# Mutating a minibinder against a PEGA domain-containing protein

The target is a PEGA domain-containing protein from Streptosporangiaceae.

Target sequence: MPSLTIALEEGFSGEQVRILLDGEVVFDQADVRTRMQLGMARMLTVEVSPGTHRIQVQVTPQGEPVEMEIDPATAPVVRVSRDVGGLSISASDAPPRYL

Starting binder: QFDLARPLDRRRAVHALFYGERQPDEGRYDRDPRVRRTADRFVALARRLGGSPEFMEALIEVVDVGEAEGEDAFLDALEALIDRLEQ

This is the structural model for those sequences.
């Protein structure tokens, strides 16, 4: 089965973050915070069926959710960050880098 | 950002894992052979394993130890991680 890597990177300050994949919760954690030394808060891998999937990322207490469609065959790495404008989400084949 | 081909930048990368954006005493890293060896080993490991969730989650834990317990505990945790993953 193909896999997606999901990286919660910059801008998290202790929020609750929920990630849904095709409507199913795959991550739901409080206290998500970016370690400035790494530029990363959390990283996970989810095994998925081939083809296109929909990911949604929700943050509490504040911020609009973001979502996108993802095909792990072409873009297996999903990056999520947060700034004053809210969440941003992107996908690519580039591996995560923190050094 | 760091140029990891440069020995000083390798030591600065380990330094940044503990200090973040603080102004560290860089002279310690020139004088302390333990820190020098750790930096070279860490960079070699990170080039091989960087981007993997297992490695990155382990690094978060090392950083958290350093924040909670100080630099000696950070170096102990980092060395233990390196020892484990070099096998």
């Amino acid at each position: 089965m193909p896999s997606l890597t999901i990286a919660l990177e910059e801008g998290f300050s202790g929020e609750q973050v929920r990630i849904l994949l095709d409507g199913e919760v795959v991550f739901d954690q409080a206290d998500v915070r970016t370690r400035m030394q790494l530029g990363m808060a959390r990283m996970l891998t989810v095994e998925v069926s081939p083809g296109t999937h929909r990911i949604q990322v929700q943050v509490t207490p504040q911020g609009e959710p973001v979502e996108m469609e993802i095909d792990p065959a072409t873009a297996p790495v999903v990056r999520v960050s947060r700034d004053v404008g809210g969440l941003s989400i992107s996908a690519s084949d580039a591996p995560p880098r923190y050094l | 950002q760091f140029d990891l081909a440069r020995p000083l930048d390798r030591r600065r990368a380990v330094h940044a894992l503990f200090y973040g954006e603080r102004q560290p005493d860089e002279g310690r890293y020139d004088r302390d052979p333990r820190v020098r060896r750790t930096a070279d080993r860490f960079v070699a490991l990170a080039r091989r394993l960087g981007g993997s969730p297992e490695f990155m989650e382990a690094l978060i834990e090392v950083v958290d130890v350093g924040e909670a317990e100080g630099e000696d505990a950070f170096l102990d945790a980092l060395e233990a991680l390196i020892d484990r993953l070099e096998q």

Every structure described here, and every gain, loss or lack of change in binding, is a computational estimate rather than a measurement.

## Helix 4 and the target surface from R33 to L44

Round 1 applied S52W+I60M+E67S to the starting binder. S52, in the loop before helix 4, only grazed target M43. On the helix itself, I60 lay against target R35, L38 and M40, while E67 formed a salt bridge with target R33 and a hydrogen bond with Q37. The combination was predicted to weaken binding greatly. No reliable complex emerged, so added bulk and lost charge could not be separated as causes.

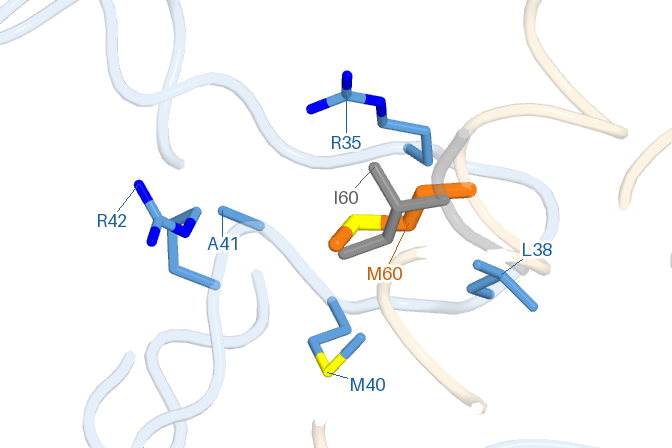
I60M near target R35, L38, M40 and R42, with the old side chain in gray, the new one in orange and target residues in blue. These views use one predicted model apiece and draw its polar contacts as dashes; the text counts only contacts that most of the models share.

Round 2 returned to the starting design with P53A+I60V. Both sites were on helix 4, with P53 resting on target M43 and I60 on R35, L38 and M40. This pair was predicted to strengthen binding and became the current lead. A53 reached target L44 as well as M43, whereas V60 kept only R35. Smaller side chains may have let the helix settle more comfortably, though neither mutation was tested alone.

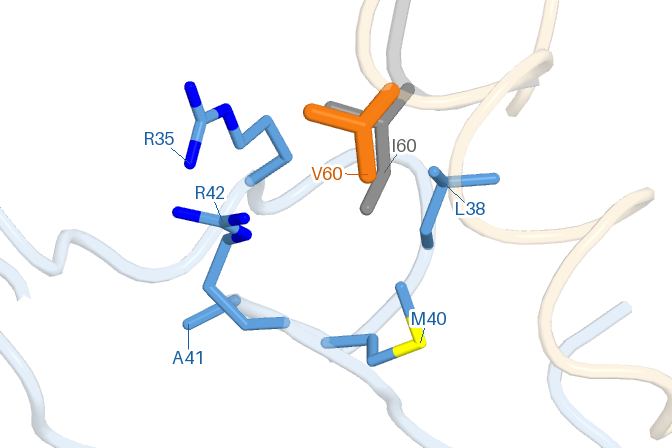
I60V beside target R35, L38, M40 and R42.

In round 3, E57V replaced a helix 4 glutamate that leaned against target R42, formed a salt bridge with it and hydrogen-bonded to the backbone of M43. Binding was predicted to weaken sharply, and the binder could not be placed with confidence. Valine has neither a charge nor a side-chain hydrogen-bond acceptor, which probably left this target strand without its polar partner.

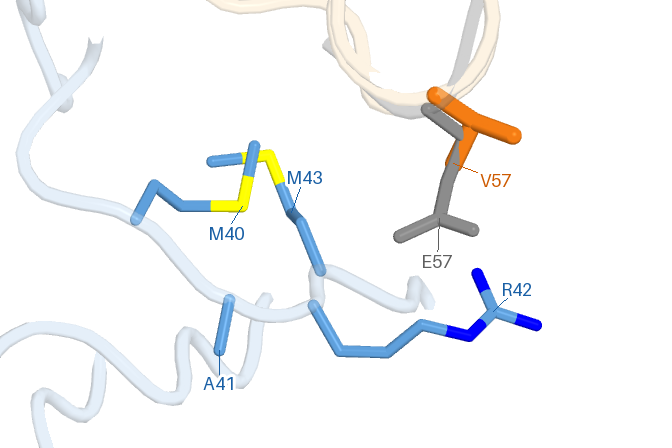
E57V facing target M40, A41, R42 and M43.

Round 4 tried G20L+E21F+V63Y. In the loop after helix 1, G20 brushed target Q37 and E21 had no lasting contact, while V63 on helix 4 nestled against target R35, Q37 and L38. The prediction was weaker binding. L20 and F21 added no real contact, and Y63 lost R35. Binder Y19 now met target Q37, but binder E67 lost its hydrogen bond to that residue. The larger side chains may have disturbed the fit around this target loop.

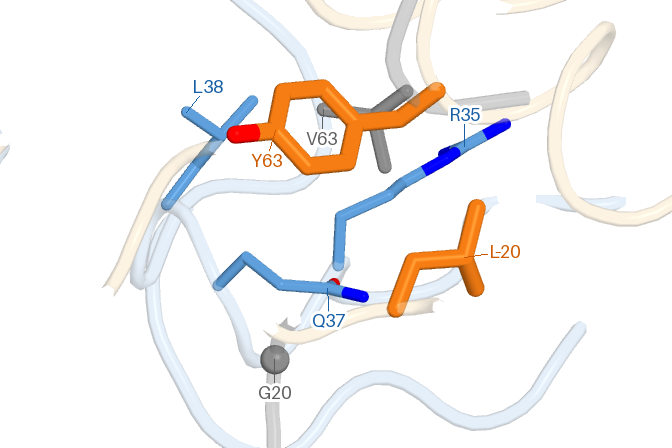
V63Y and G20L around target R35, Q37 and L38.

Round 5 made E57D, shortening the side chain that engaged target R42 and the M43 backbone while keeping its charge. It was predicted to weaken binding substantially. D57 retained the salt bridge and hydrogen bond but no longer lay along R42. Glutamate's extra methylene may supply both packing and a comfortable reach, although the lost contact seemed small for so large an effect.

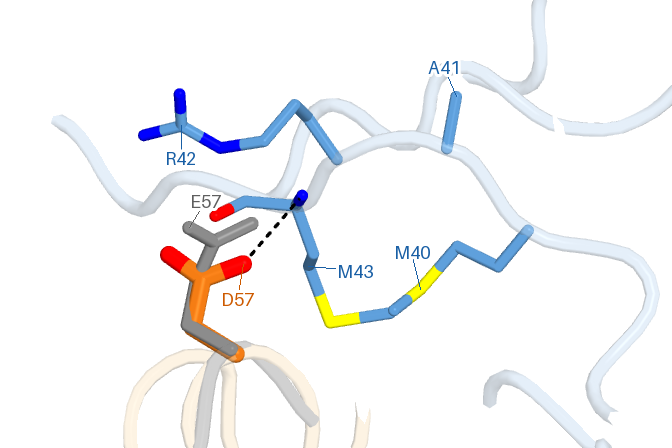
E57D alongside target M40, A41, R42 and M43.

Round 6 used E57A to cut the same partner of target R42 and M43 back to a methyl group. A large loss of binding was predicted, and A57 made no persistent contact. Since alanine suits helices and is unlikely to clash, the loss probably reflected the missing glutamate interactions.

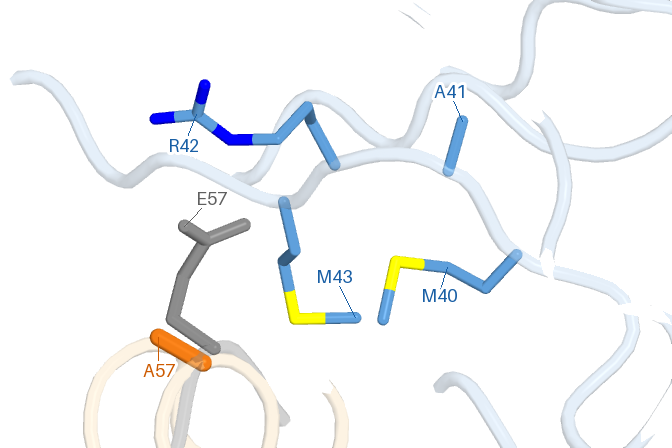
E57A opposite target M40, A41, R42 and M43.

## The binder's N-terminus, helix 1 and the target loops

Round 7 introduced Q1E at the binder's N-terminus, where glutamine skimmed target R97 and L99. Predicted binding was essentially unchanged, and the mutation was not kept. E1 remained only marginally in touch with R97. A charge on a presumably mobile chain end may gain little from a nearby arginine.

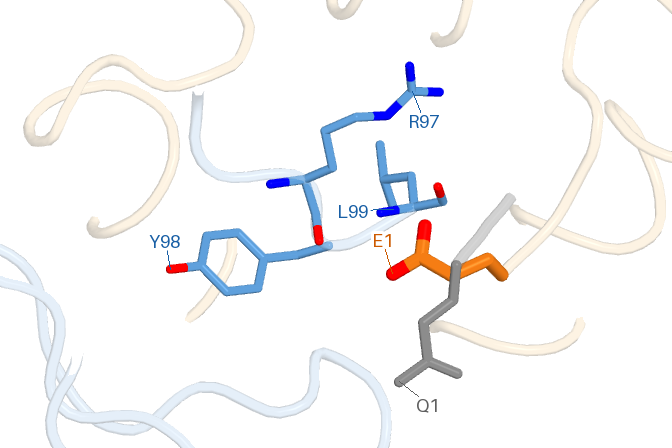
Q1E near target R97, Y98 and L99.

Round 8 combined D3E+M56L+L59I. D3, in the N-terminal loop, had no regular target partner. On helix 4, M56 fitted against target M40, M43 and Y98, and L59 against L38. These chemically conservative mutations were predicted to weaken binding severely, and no dependable pose was found. Branched leucine may not follow methionine's flexible path, or isoleucine may fit poorly at 59, but neither explanation was isolated.

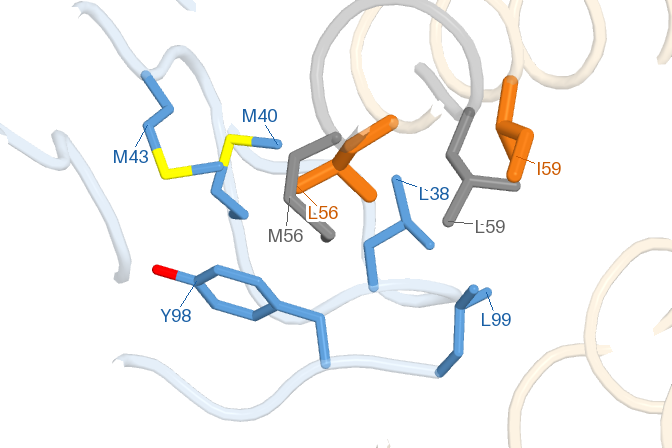
M56L and L59I among target L38, M40, M43, Y98 and L99.

In round 9, A16S added a hydroxyl to a helix 1 residue that made only glancing contact with target Q37. It was predicted to strengthen binding and joined P53A and I60V in the current lead. S16 still only grazed Q37, so the contacts did not explain the gain.

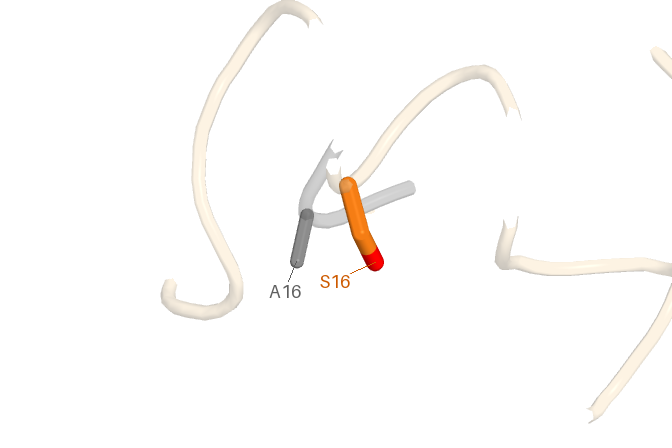
A16S, with no target residue close enough to be drawn.

Round 10 paired V60S+E67D on helix 4. In the current lead, V60 touched target R35 and L38, and E67 bridged to R33 and hydrogen-bonded to Q37. Together the mutations were predicted to weaken binding. S60 kept R35 but lost L38, while D67 kept the hydrogen bond but lost the salt bridge. Either a poorer hydrophobic fit or a shorter acidic reach could have been responsible.

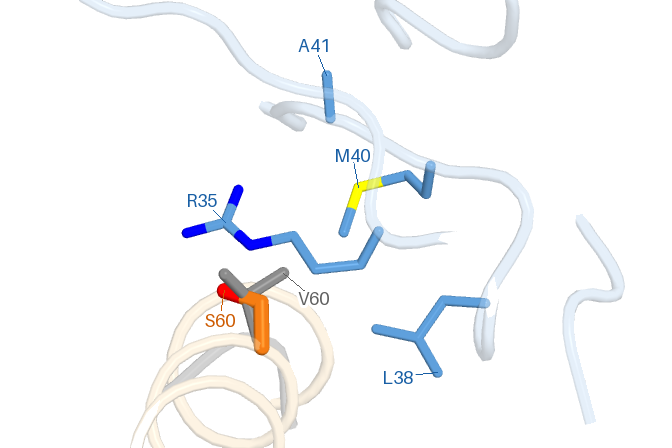
V60S beside target R35, L38, M40 and A41.

Round 11 tested L8Y+L17M on helix 1. L8 had no consistent target contact, and L17 rested against target L99 in this lead's model. Binding was predicted to weaken. Y8 found no partner, yet M17 touched both L38 and L99, so the contacts offered no clear reason for the decline.

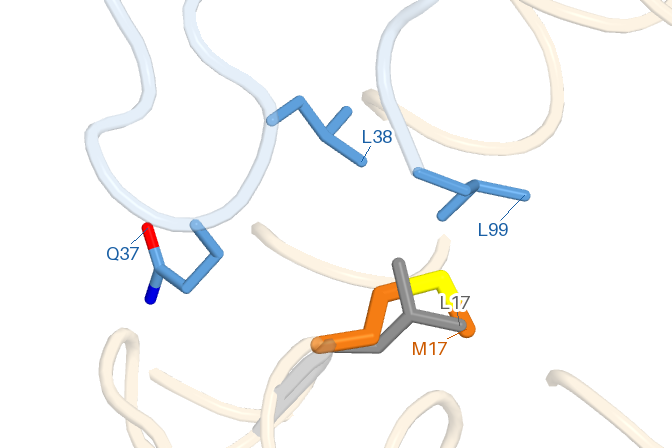
L17M near target Q37, L38 and L99.

## The target's C-terminal tail and the R42 strand

Round 12 brought in F2M+G51K. Near the binder's N-terminus, F2 lay against target Y98 and L99, while G51, in the loop before helix 4, lightly touched target M43 and P96. The pair was predicted to weaken binding. M2 lost Y98, although K51 met Y98 and L99 and hydrogen-bonded to the L99 backbone. Losing the aromatic ring, or placing a positive charge near target R97, may have outweighed the new contacts.

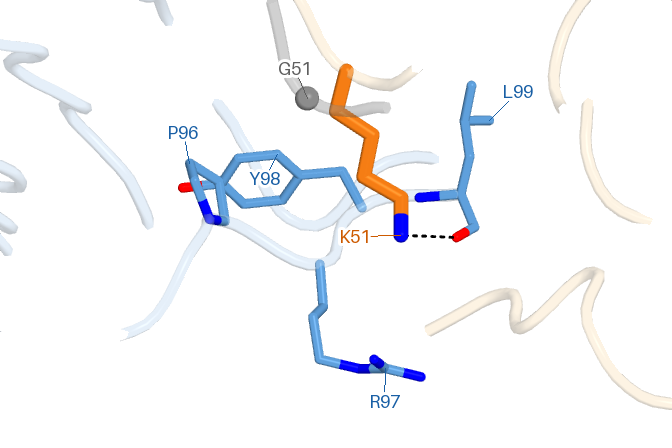
G51K next to target P96, R97, Y98 and L99.

With E57F, round 13 put an aromatic ring in place of the glutamate that held target R42 and the M43 backbone. Much weaker binding was predicted, with no trustworthy placement of the binder. Phenylalanine can stack against arginine, but it cannot reproduce the carboxylate's salt bridge or hydrogen bond, which this site apparently needed.

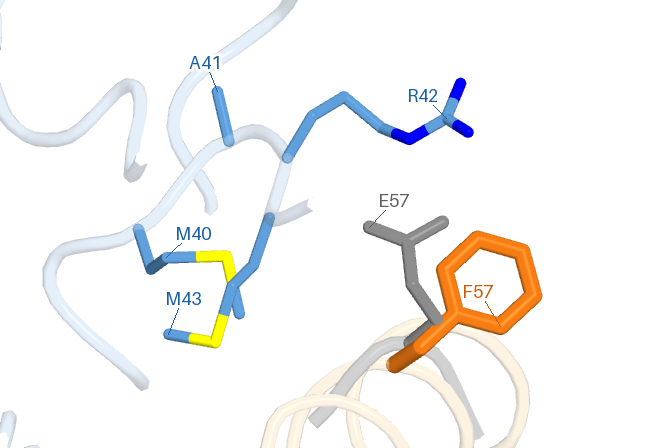
E57F facing target M40, A41, R42 and M43.

Round 14 combined A13V+A46L+G51E. A13 on helix 1 had no stable contact, A46 on helix 3 just reached target L99, and G51 grazed target M43 and P96. The set was predicted to strengthen binding, and all three mutations entered the current lead. V13 brushed L99, and L46 settled against it. E51 lay along R97 and L99 and hydrogen-bonded to the backbones of Y98 and L99. Hydrophobic cover and backbone bonding plausibly secured the target's tail, though the individual contributions were unresolved.

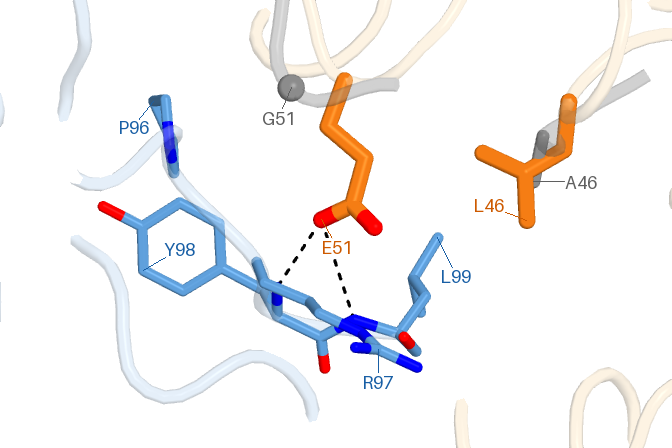
G51E and A46L around target P96, R97, Y98 and L99.

Round 15 repeated E57D on this new lead, where E57 still engaged target R42 and the M43 backbone. It was predicted to weaken binding, though less drastically than in round 5. D57 only skimmed R42 and M43, while binder M56 picked up target L99. The shorter acid again seemed a poor fit, perhaps cushioned this time by the added grip on the tail.

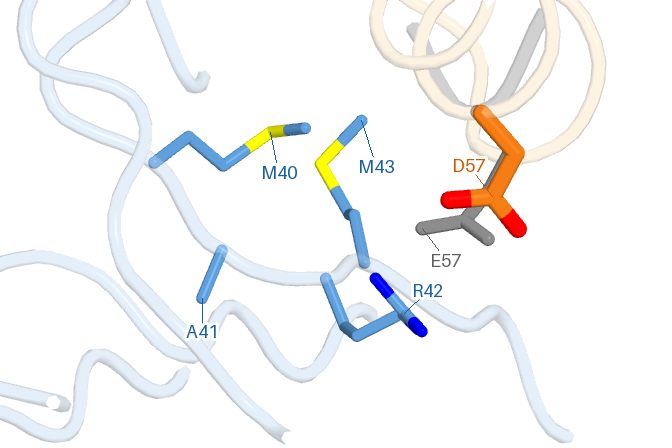
E57D in the updated lead, beside target M40, A41, R42 and M43.

## Around target L38, R33 and R97

Round 16 made L17M+M56P. L17 on helix 1 now contacted target L38, and M56 on helix 4 spanned target L38, M40, M43 and Y98. The result was a steep predicted loss of binding, without a credible bound pose. Proline was the likelier cause, since it removes the long hydrophobic side chain and interrupts helical hydrogen bonding, but it was not tested separately.

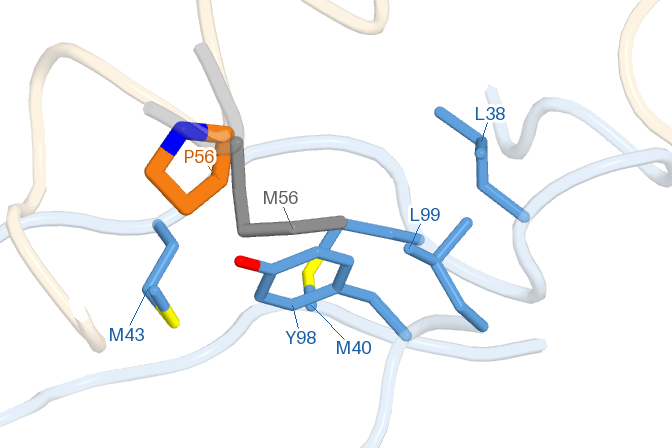
M56P among target L38, M40, M43, Y98 and L99.

In round 17, L17G removed the helix 1 side chain that rested on target L38. This was predicted to weaken binding. G17 lost L38 and merely brushed Q37, and new contacts from binder M56 and L59 to target L99 did not compensate. Glycine probably left a gap beside L38 and may also have loosened the helix.

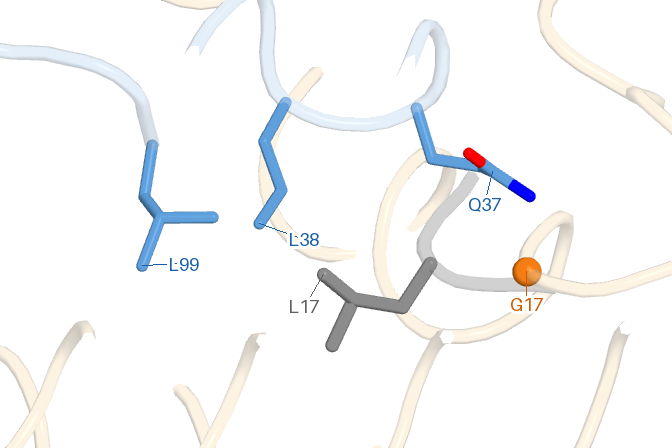
L17G near target Q37, L38 and L99.

Round 18 tested E67D alone, shortening the helix 4 partner of target R33 and Q37. It was predicted to leave binding about the same and was not adopted. D67 lost the salt bridge but kept the hydrogen bond to Q37, and the backbone of binder F18 gained a bond to Q37 too. That salt bridge therefore looked dispensable, pointing to V60S as the likelier problem in round 10, albeit on an earlier lead.

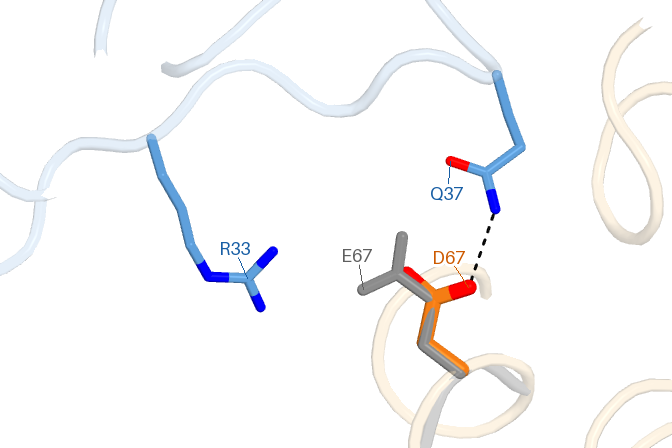
E67D beside target R33 and Q37.

Round 19 reversed a charge with E51R, at the loop residue that lay along target R97 and L99 and bonded to the Y98 and L99 backbone. Weaker binding was predicted. R51 gave up all those interactions and touched only P96, while binder V60 regained target L38. Repulsion from R97 was a plausible cause, consistent with the decline of the lysine-containing variant in round 12.

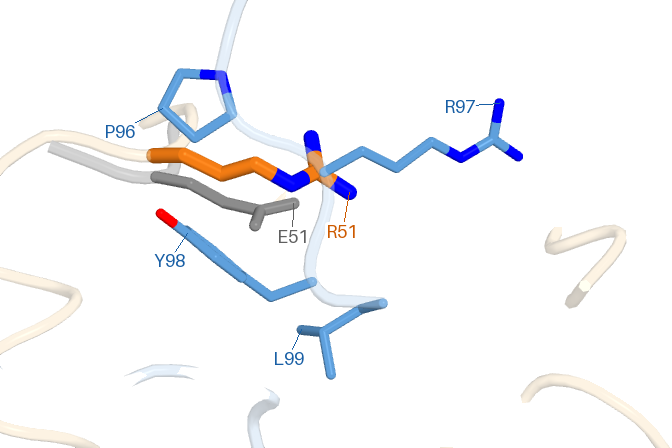
E51R next to target P96, R97, Y98 and L99.

## The overall design and the target's preferences

The best design was the lead from round 14, carrying A13V+A16S+A46L+G51E+P53A+I60V. Its interface was modelled with confidence, and it was predicted to bind much more strongly than the starting design.

Final binder: QFDLARPLDRRRVVHSLFYGERQPDEGRYDRDPRVRRTADRFVALLRRLGESAEFMEALVEVVDVGEAEGEDAFLDALEALIDRLEQ

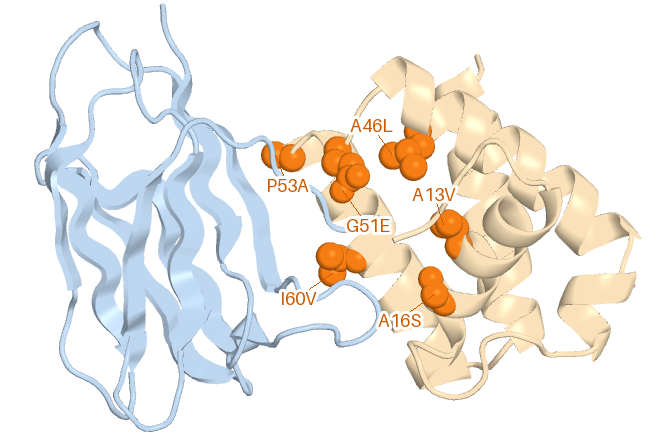
The final complex, with the target in pale blue, the binder in pale orange and side chains that differ from the start as orange spheres.

Above all, the predictions favored glutamate at binder position 57, reaching target R42 and the M43 backbone. Valine, alanine, phenylalanine and even aspartate all weakened predicted binding. Nearby, binder D64 formed salt bridges with target R33 and R35 but was never varied, while position 67 accepted either acid, both hydrogen-bonding to Q37.

For the hydrophobic patch of target L38, M40, M43 and Y98, the models favored keeping binder L17 and a flexible M56, with compact A53, V60 and V63 along helix 4. They favored enclosing the target's terminal L99 with binder F42 and L46, and securing the tail's backbone with E51. S16 also helped, for no evident reason.

The predictions argued against glycine at 17 and a positive charge at 51. With less certainty, because these mutations came in combinations, they also disfavored replacing M56, placing serine at 60 and adding bulk around target Q37.